# Tuning an antibody against the RsbRA STAS domain

The target is the STAS domain of the RsbT co-antagonist protein RsbRA from Bacillus subtilis.

Target sequence: SAPLIPVFENITVMPLVGTIDTERAKRIMENLLNGVVKHRSQVVLIDITGVPVVDTMVAHHIIQASEAVRLVGAKCLLAGIRPEIAQTIVNLGIDLSQVITKNTLQKGIQTALEMT

Starting antibody Fv (each chain numbered sequentially, with heavy residues marked H:, light residues L: and target residues unprefixed): VH: EVQLVESGGGLVQPGGSLRLSCAASGFTFSDYDMNWVRQAPGKGLEWVGEIEAKIDGGTTHYAESVKGRFTISRDDSKNSLYLQMNSLKTEDTAVYYCARDYYLGYDGGGFYQTEMPWGQGTTVTVSS VL: DIVMTQTPLSLSVTPGQPASISCKSSQSLVNIYGVNLLNWVLQKPGQSPQRLIYEGSKRDSGVPDRFSGSGSGTDFTLKISRVEAEDVGVYYCMQTSLYLTFGQGTKLEIK

Co-folded model of the target and the binder:
């Protein structure tokens, strides 16, 4: 599972480290939504720097998480898109146009600050 | 191997314009954020700005000293980074470097900061 | 903006003697993964900057072991245990946490 870390009063980071399978994705979604409510997050960053492989299944779960966060009233950013992940996303034709993305967590946090 | 080659420097009068280029090779240019850094004669290094890879939003960020006068752009089909400098001032005299941005890598066992390759620089002189 | 303050700005050192350079940042440079996003670079006369130390303390490939970095968060130190003639140049600390910001530089000269 992955903890949510409040980095500012209304900004929360979920760092994902390691392989994401279907069972882990379900637990991540549960923890994400519970954490948004608990911390009263306005912006949530999902950081995938530590995710070794992003395939269509992982991308689908990330998009679903982003949509779920929006339904509970928060904004969601995706951070940690390493160049090899970026190349994989392009090669697989994965559409992340509805998700704000940044290649580093620090740039993601800066963007989140500008949104609040 | 990664190579960055700046060009387009020269002598220009205050108020003039100049466009710098940076040719990239040895890596997938379109996947990386890119930076311009400059160094005035006898002075330290100063960040000028960055442009993000398209997947990272494709936006630009500038140091306050150049905001409104300089524009960073990229052409991923040509593996090229550009710096358009307008309304040049004598304090813009410097060697200008392009640099590939860092990122935090992950090898399955740990996180590490990657390299930030630099070019050799191109000289801009702004004087009457 | 992250401000980097470097001291001293100039060093004149007898060959074989140690040197020490301090760098302080206005914000912590350690990320949530415990990585210090602080680098030391050397610019030798007539050359572009070259990285010596990354992550606050790790030597880059080919850097002699007389160079060492220490510190975490906001306070960082570069030490050269025995200065040699080839070490002449300007040393910068550079943060890579958000954008790029440089210290003012420390010019190292041989007496």
């Amino acid at each position: 599972s992955a903890p949510l870390i409040p980095v500012f009063e209304n900004i929360t980071v979920m760092p994902l480290v390691g392989t994401i399978d279907t069972e882990r994705a379900k637990r991540i979604m549960e923890n994400l939504l519970n954490g948004v409510v608990k911390h009263r997050s306005q912006v949530v960053l999902i950081d995938i720097t530590g995710v070794p492989v992003v395939d269509t299944m992982v991308a689908h779960h990330i998009i679903q998480a982003s949509e779920a966060v929006r339904l509970v009233g928060a904004k969601c950013l995706l951070a940690g898109i390493r160049p090899e992940i970026a190349q994989t996303i392009v090669n697989l034709g994965i559409d992340l146009s509805q998700v704000i993305t940044k290649n580093t967590l620090q740039k993601g946090i800066q963007t989140a600050l500008e949104m609040t | 191997e990664v190579q960055l080659v700046e060009s387009g420097g020269g002598l220009v009068q205050p108020g003039g314009s100049l466009r710098l280029s940076c040719a990239a090779s040895g890596f997938t240019f379109s996947d990386y954020d890119m930076n311009w850094v400059r160094q005035a004669p006898g002075k330290g290094l100063e960040w000028v700005g960055e442009i993000e890879a398209k997947i990272d939003g494709g936006t630009t960020h500038y140091a306050e000293s150049v905001k409104g006068r300089f524009t960073i752009s990229r052409d991923d089909s040509k593996n090229s980074l550009y710096l358009q400098m307008n309304s040049l001032k004598t304090e813009d005299t410097a060697v200008y470097y392009c640099a590939r941005d860092y990122y935090l890598g992950y090898d399955g066992g740990g996180f590490y900061q990657t390299e930030m390759p630099w070019g050799q620089g191109t000289t801009v002189t702004v004087s009457s | 903006d992250i401000v980097m303050t470097q001291t001293p700005l100039s060093l004149s050192v007898t060959p074989g003697q140690p040197a020490s350079i301090s760098c302080k940042s206005s914000q912590s440079l350690v990320n949530i993964y415990g990585v210090n996003l602080l680098n030391w670079v050397l610019q030798k006369p007539g050359q572009s900057p070259q990285r010596l130390i990354y992550e606050g303390s790790k030597r880059d490939s080919g850097v002699p072991d007389r160079f060492s970095g220490s510190g975490s968060g906001t306070d960082f130190t570069l030490k050269i245990s025995r200065v040699e003639a080839e070490d002449v140049g300007v040393y910068y600390c550079m943060q890579t946490s958000l954008y790029l910001t440089f210290g003012q530089g420390t010019k190292l000269e041989i007496k």

Nothing here comes from an assay: the structures and the effects on binding are all a model's predictions.

## Trial 1: H:D31W

What H:D31W does to predicted binding is leave it about as is. The CDR-H1 aspartate rests against the target's P83 and Q87. Tryptophan reaches further along that helix, to A86 and V90, and hydrogen-bonds to Q87. Meanwhile H:I55 loses I89, which may offset the gain. The starting design remains the incumbent.

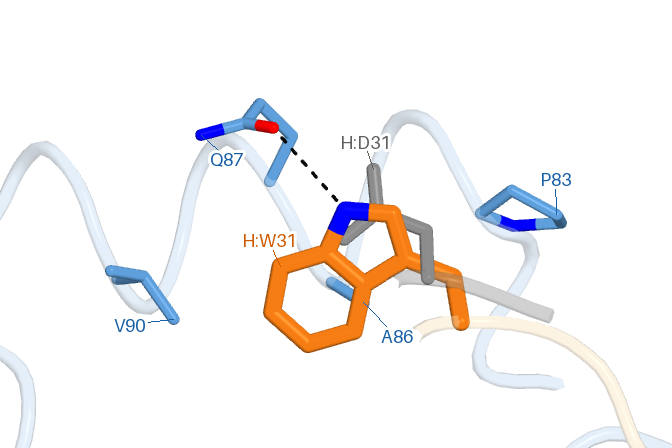
H:D31W beside P83, A86, Q87 and V90, with the old side chain gray, the new one orange and target residues blue. The close-ups each come from a single predicted structure, whose polar contacts are dashed; the description keeps to bonds found in a majority of the models.

## Trial 2: H:D56Y

H:D56Y is worth a look, because it improves predicted binding. In CDR-H2, aspartate already touches K102 and N103. Tyrosine keeps both neighbors, adds I81 and T101, and hydrogen-bonds to the I81 backbone. A long ring with a polar tip seems to suit this partly greasy, partly polar patch. H:Y56 is carried forward.

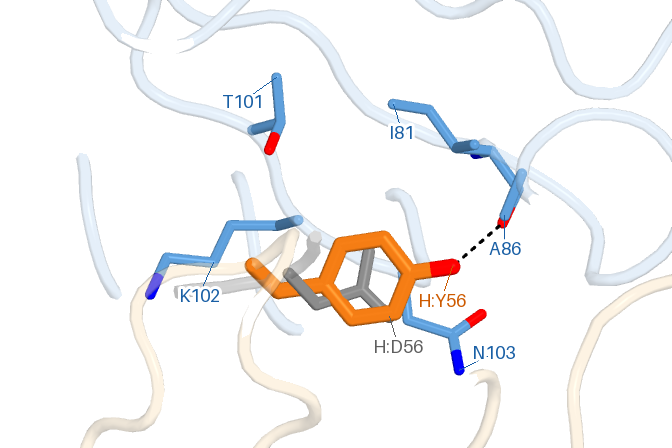
H:D56Y among target residues I81, T101, K102 and N103.

## Trial 3: H:I55Q and L:L98T

H:I55Q and L:L98T leave the binder's modelled hold about as it was. Glutamine reproduces isoleucine's contact with A86 and its backbone hydrogen bond to T101. The smaller L:T98 largely lets go of Q110, but L:Y99 settles there instead, perhaps compensating. Neither mutation is kept.

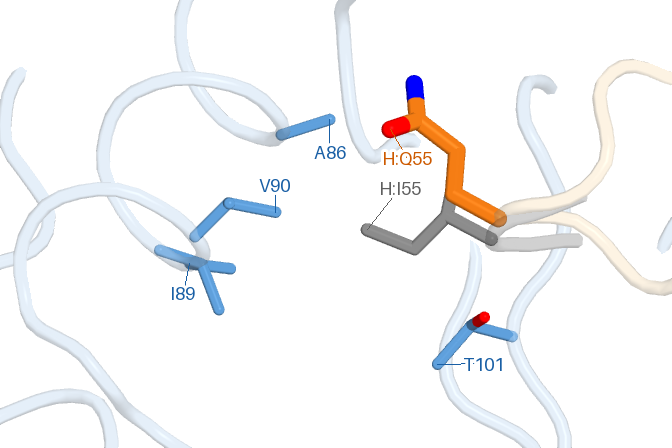
H:I55Q near target residues A86, I89, V90 and T101.

## Trial 4: H:D33H, H:Y102T and H:Y103R

Introducing H:D33H, H:Y102T and H:Y103R is expected to lower binding sharply. In the incumbent, H:D33 forms a salt bridge with K107, H:Y102 meets T104, and H:Y103 lies against R82 and P83. The variant cannot be placed reliably, so its contacts are unknown. Removing an acid and adding a base near positive target residues is a plausible cause. The incumbent stands.

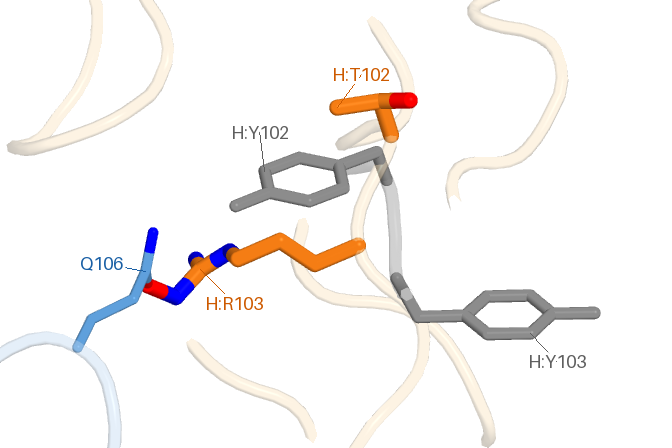
H:Y103R and H:Y102T with target Q106, the old binder overlaid on the new pose.

## Trial 5: H:Y103F and L:I32L

Under H:Y103F and L:I32L, computed binding is essentially unaffected. Phenylalanine covers R82 and P83 as tyrosine does, suggesting the hydroxyl is dispensable. In CDR-L1, leucine retains P15 and L105 and picks up I5. Neither conservative swap is adopted.

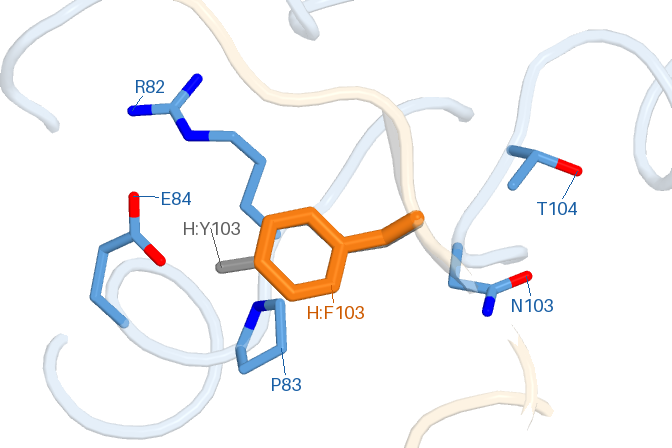
H:Y103F beside target residues R82, P83 and E84.

## Trial 6: H:I55F and L:S97T

What H:I55F and L:S97T do to predicted binding is strengthen it. Where isoleucine leans only on A86, phenylalanine also reaches I81, I89, V90 and T101, with the backbone hydrogen bond intact. L:T97, like the serine, only grazes Q106. Filling the hydrophobic patch is the likelier explanation, though neither mutation is tested alone. Both join the incumbent.

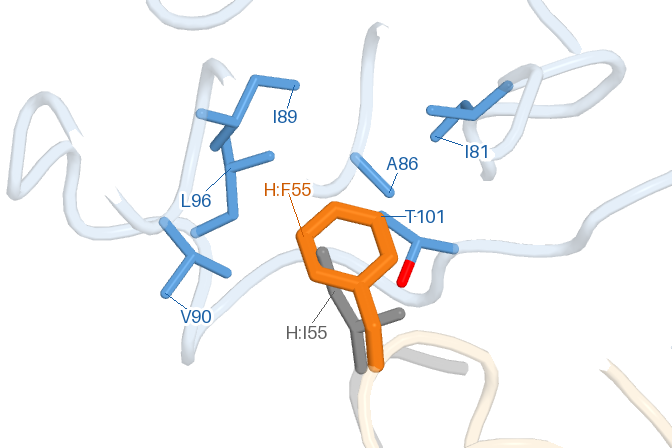
H:I55F among target residues I81, A86, I89, V90 and T101.

## Trial 7: H:F55I, H:Y106P and L:I32L

The combination of H:F55I, H:Y106P and L:I32L is worth a look, because it impairs modelled binding. Packing at H:55 shrinks back to A86. Proline at H:106 keeps G50 but trades V17 for P52 and R82, while L:L32 exchanges P15 for I5 and V13. The lost phenylalanine is one suspect among three, and all three mutations are dropped.

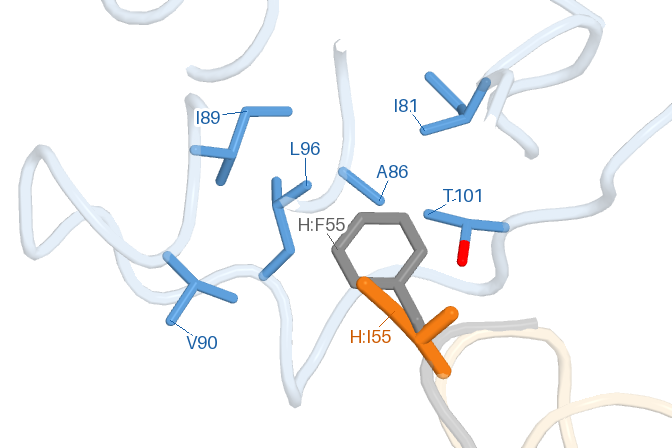
H:F55I with target residues I81, A86, I89 and V90.

## Trial 8: H:F55I, H:Y102G and H:G108S

H:F55I, H:Y102G and H:G108S leave the predicted hold looser than the incumbent's. Isoleucine again gives up most of the hydrophobic patch. H:G102 loses tyrosine's faint contact with N103 and T104, and H:108 has no lasting contact in either form. The salt bridge from H:D101 to K107 also disappears, which may add to the cost. Nothing is kept.

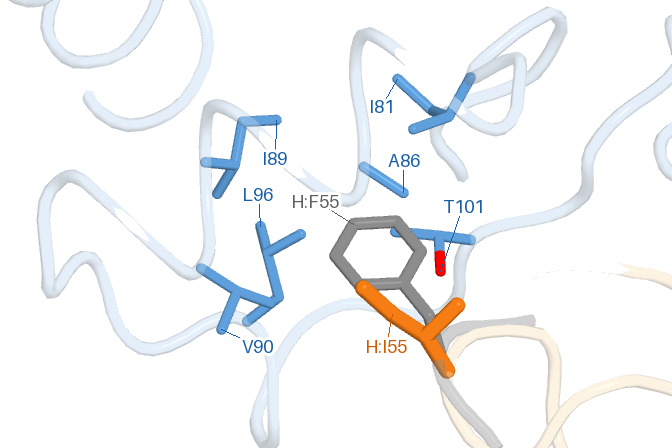
H:F55I facing target residues A86, I89, V90 and L96.

## Trial 9: H:Y56L

Introducing H:Y56L is predicted to lower binding. Leucine holds on to K102 and N103 and touches T101, but loses I81, A86 and the hydrogen bond to the I81 backbone. Next door, H:F55 slips off I89, V90 and T101. Hydrophobicity alone appears insufficient here, and tyrosine may also help seat its neighbor. H:Y56 stays.

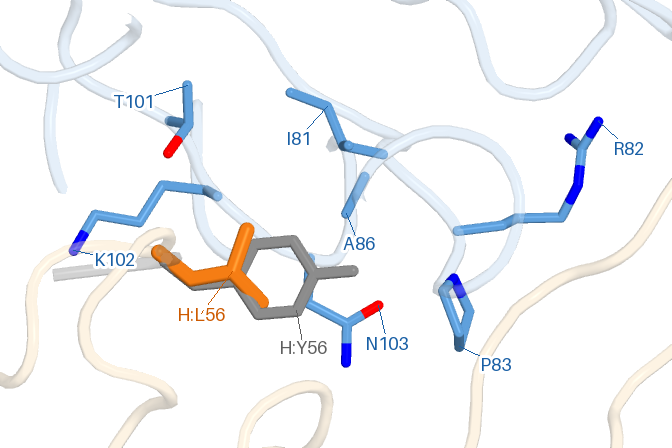
H:Y56L among target residues I81, A86, K102 and N103.

## Trial 10: H:F55I, H:Y103Q and L:T97F

Under H:F55I, H:Y103Q and L:T97F, computed binding is worse. H:I55 retains only its backbone hydrogen bond to T101, and H:Q103 keeps P83 but loses R82. L:F97 makes firmer contact with Q106 than threonine does, apparently too little to cover the heavy chain's losses. The incumbent is unchanged.

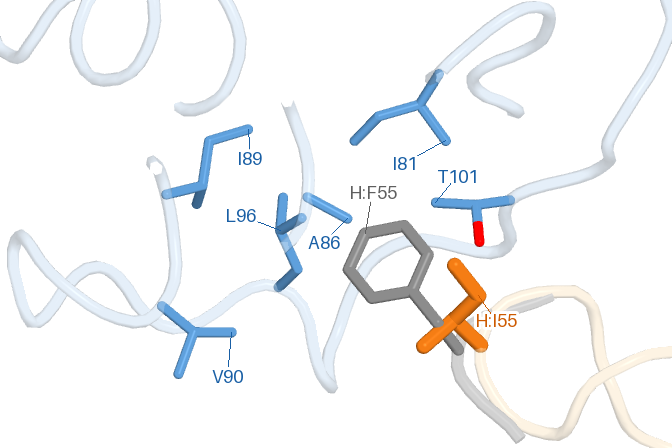
H:F55I near target residues I81, A86, V90 and T101.

## Trial 11: H:E52Y

What H:E52Y does to modelled binding is weaken it. The CDR-H2 glutamate forms a salt bridge with K102. Tyrosine lies against both K102 and K107 but balances neither charge, and the bridge from H:E50 to K107 goes too. These lysines seem to prefer an acidic partner, and H:E52 stays.

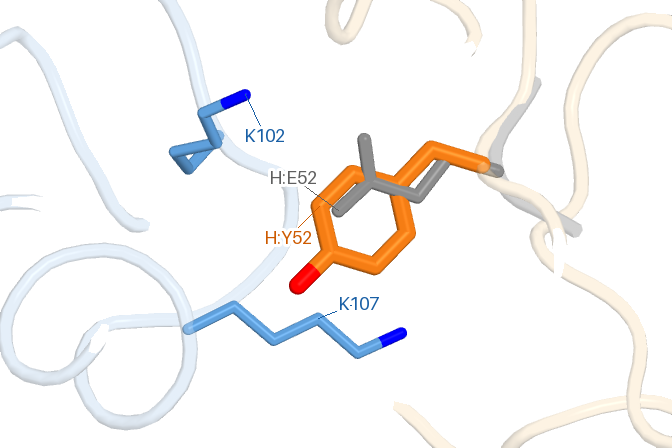
H:E52Y with target residues K102 and K107.

## Trial 12: H:Y102G, H:Y103G and H:Y106P

H:Y102G, H:Y103G and H:Y106P are worth a look, because together they severely impair predicted binding. H:G102 makes no lasting contact, H:G103 abandons R82 and P83, and H:P106 leaves V17 and G50 for T49 and a backbone hydrogen bond to Q106. H:F55 also loses I89 and V90, and H:D101 its salt bridge. Replacing three rings with glycines and proline probably reshapes CDR-H3. The set is discarded.

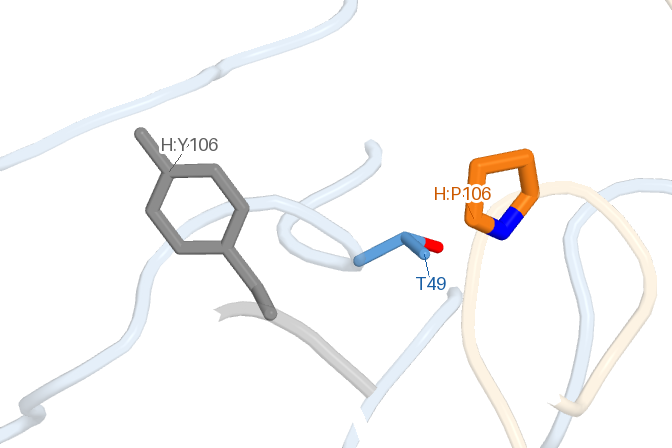
H:Y106P with target T49, the old binder overlaid on the new pose.

## Trial 13: H:Y106N

H:Y106N leaves the computed hold much as it was. Asparagine keeps G50 and loses V17, as does the neighboring packing from H:F111, but L:Y33 picks up V17 and T49. That handover may be why the ring is not missed. The incumbent keeps its tyrosine.

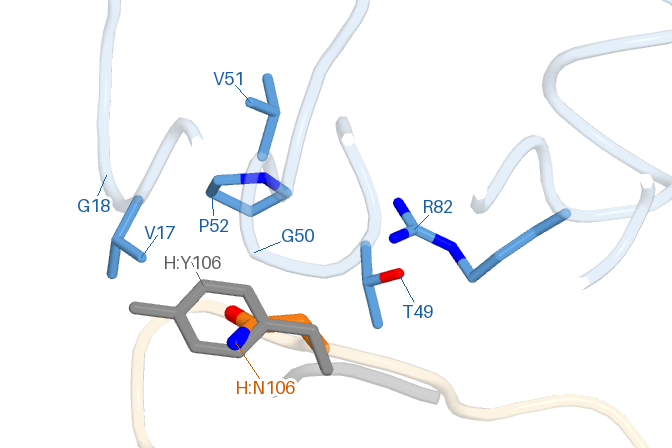
H:Y106N near target residues V17, T49 and G50.

## Trial 14: H:F55I, H:Y103F and H:G110Y

Introducing H:F55I, H:Y103F and H:G110Y is expected to lower binding. Packing at H:55 again dwindles to A86. H:F103 preserves R82 and P83 and adds N103, while H:Y110, like the glycine, finds no stable partner on the target. The missing ring at H:55 is the most plausible cause, and none of the mutations is retained.

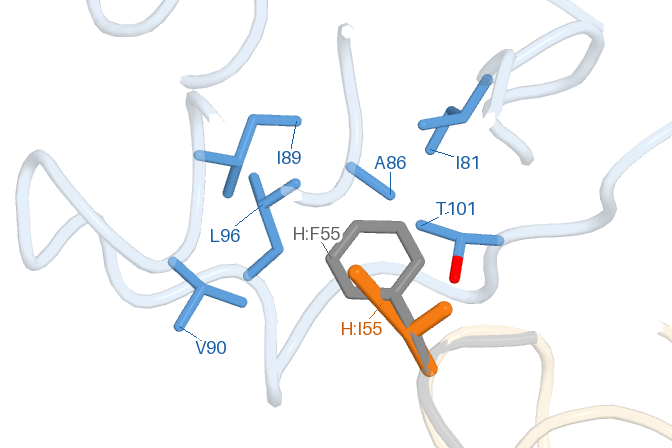
H:F55I beside target residues I81, I89, V90 and L96.

## Trial 15: H:Y56N, H:Y103R and H:L104H

Under H:Y56N, H:Y103R and H:L104H, predicted binding is far worse. The original side chains span much of the site: H:Y56 on I81, A86, K102 and N103, H:Y103 on R82 and P83, and H:L104 on T49. No trustworthy pose emerges, so new contacts cannot explain the drop. H:Y103R also features in trial 4, which is suggestive but not proof. The incumbent stands.

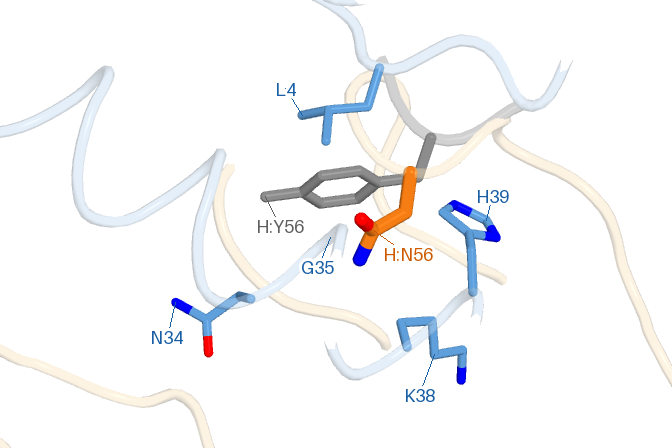
H:Y56N with target residues N34, K38 and H39, the old binder overlaid on the new pose.

## Trial 16: L:L37K

What L:L37K does to computed binding is weaken it. The incumbent's leucine has no persistent target contact, whereas lysine hydrogen-bonds to Q106, so the contacts do not explain the loss. A positive charge near the target's K107 may be unwelcome. Leucine stays.

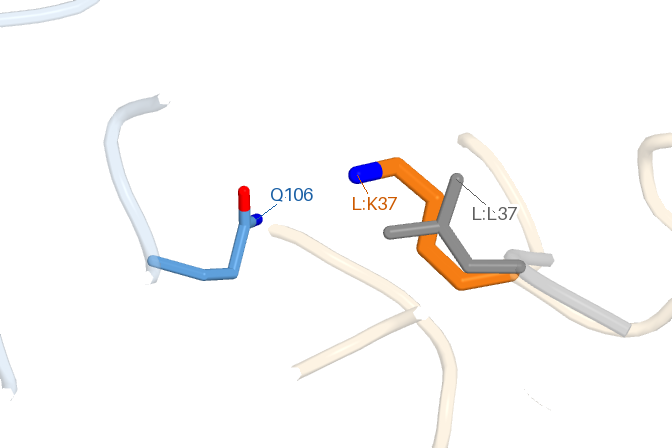
L:L37K beside target residue Q106.

## Trial 17: H:Y103N

H:Y103N is worth a look, because it hardly moves predicted binding. Asparagine meets R82 and P83 just as tyrosine does, so an aromatic ring seems unnecessary for that contact. The mutation is not carried forward.

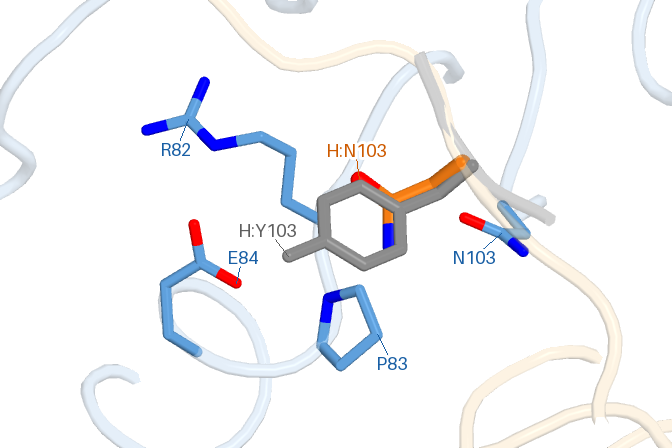
H:Y103N near target residues R82, P83, E84 and N103.

## Trial 18: H:D31Y, H:Y112H and L:Y99L

H:D31Y, H:Y112H and L:Y99L leave the modelled hold tighter than the incumbent's. H:Y31 trades P83 for A86, Q87 and V90. Before and after, H:112 has no stable target contact and L:99 only brushes Q110. Elsewhere, H:T28 gains Q87 and the framework's H:H61 hydrogen-bonds to E114.

Covering the helix may help, but tryptophan covers similar ground without benefit in trial 1, so the credit belongs to the trio. All three enter the incumbent.

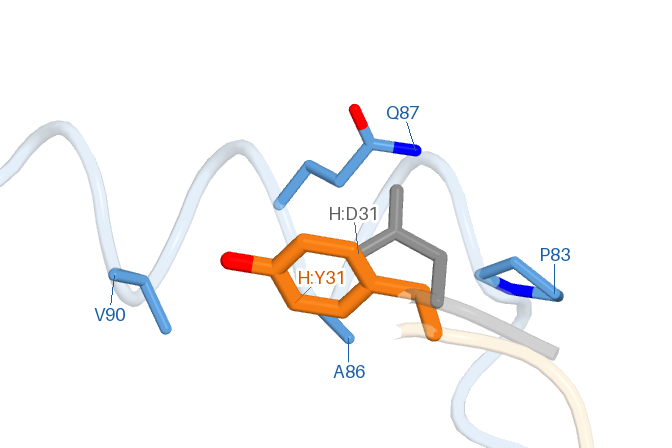
H:D31Y beside target residues P83, A86, Q87 and V90.

## Trial 19: H:Y103F and L:L99G

Introducing H:Y103F and L:L99G is predicted to leave binding roughly intact. Phenylalanine keeps R82 and P83 but forfeits tyrosine's hydrogen bond to E84, and glycine loses a glancing contact with Q110. The bond from H:H61 to E114 also goes, suggesting neither hydrogen bond is essential. Neither mutation is kept.

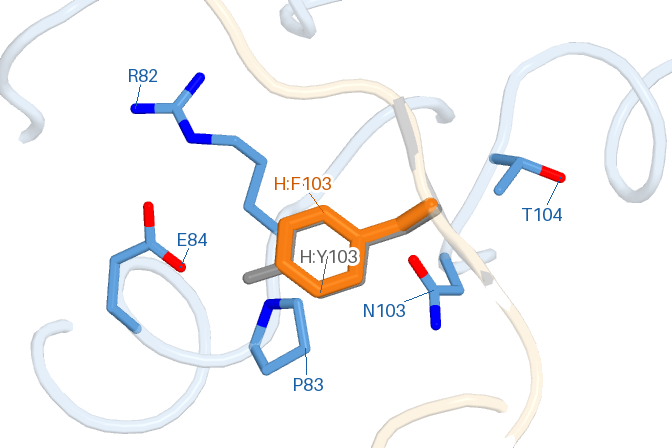
H:Y103F with target residues R82, P83 and E84.

## What this target wants from a binder

The best design overall carries H:D31Y, H:I55F, H:D56Y, H:Y112H, L:S97T and L:Y99L, and is predicted to bind far better than the start.

Final sequence: VH: EVQLVESGGGLVQPGGSLRLSCAASGFTFSYYDMNWVRQAPGKGLEWVGEIEAKFYGGTTHYAESVKGRFTISRDDSKNSLYLQMNSLKTEDTAVYYCARDYYLGYDGGGFHQTEMPWGQGTTVTVSS VL: DIVMTQTPLSLSVTPGQPASISCKSSQSLVNIYGVNLLNWVLQKPGQSPQRLIYEGSKRDSGVPDRFSGSGSGTDFTLKISRVEAEDVGVYYCMQTTLLLTFGQGTKLEIK

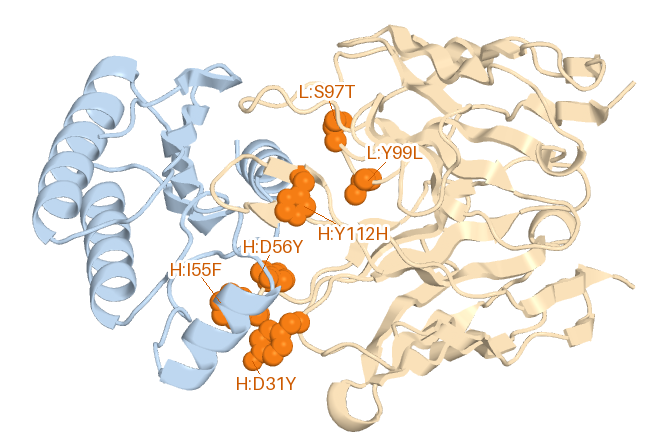
The final complex, with the target pale blue, the binder pale orange and side chains that differ from the start as orange spheres.

The predictions favor two adjacent aromatics in CDR-H2. Tyrosine at H:56, which spans I81 to N103 and bonds to the I81 backbone, has support from single mutations. Phenylalanine at H:55 fills the patch formed by I81, A86, I89 and V90. Every return to isoleucine fares worse, though always alongside other mutations. Tyrosine at H:31 may usefully extend that packing along the helix.

They also favor acids facing the target's lysines: H:E52 for K102, and H:D33, H:E50 and H:D101 for K107, although only H:E52 is tested alone. CDR-H3 covers R82, P83, T49 and G50 with more latitude, accepting phenylalanine or asparagine at H:103 and asparagine at H:106.

The predictions argue against replacing H:Y56 with leucine, giving up the salt bridge to K102, or putting lysine at L:37. With less certainty, they also discourage arginine at H:103 and swapping several CDR-H3 rings for glycine and proline at once.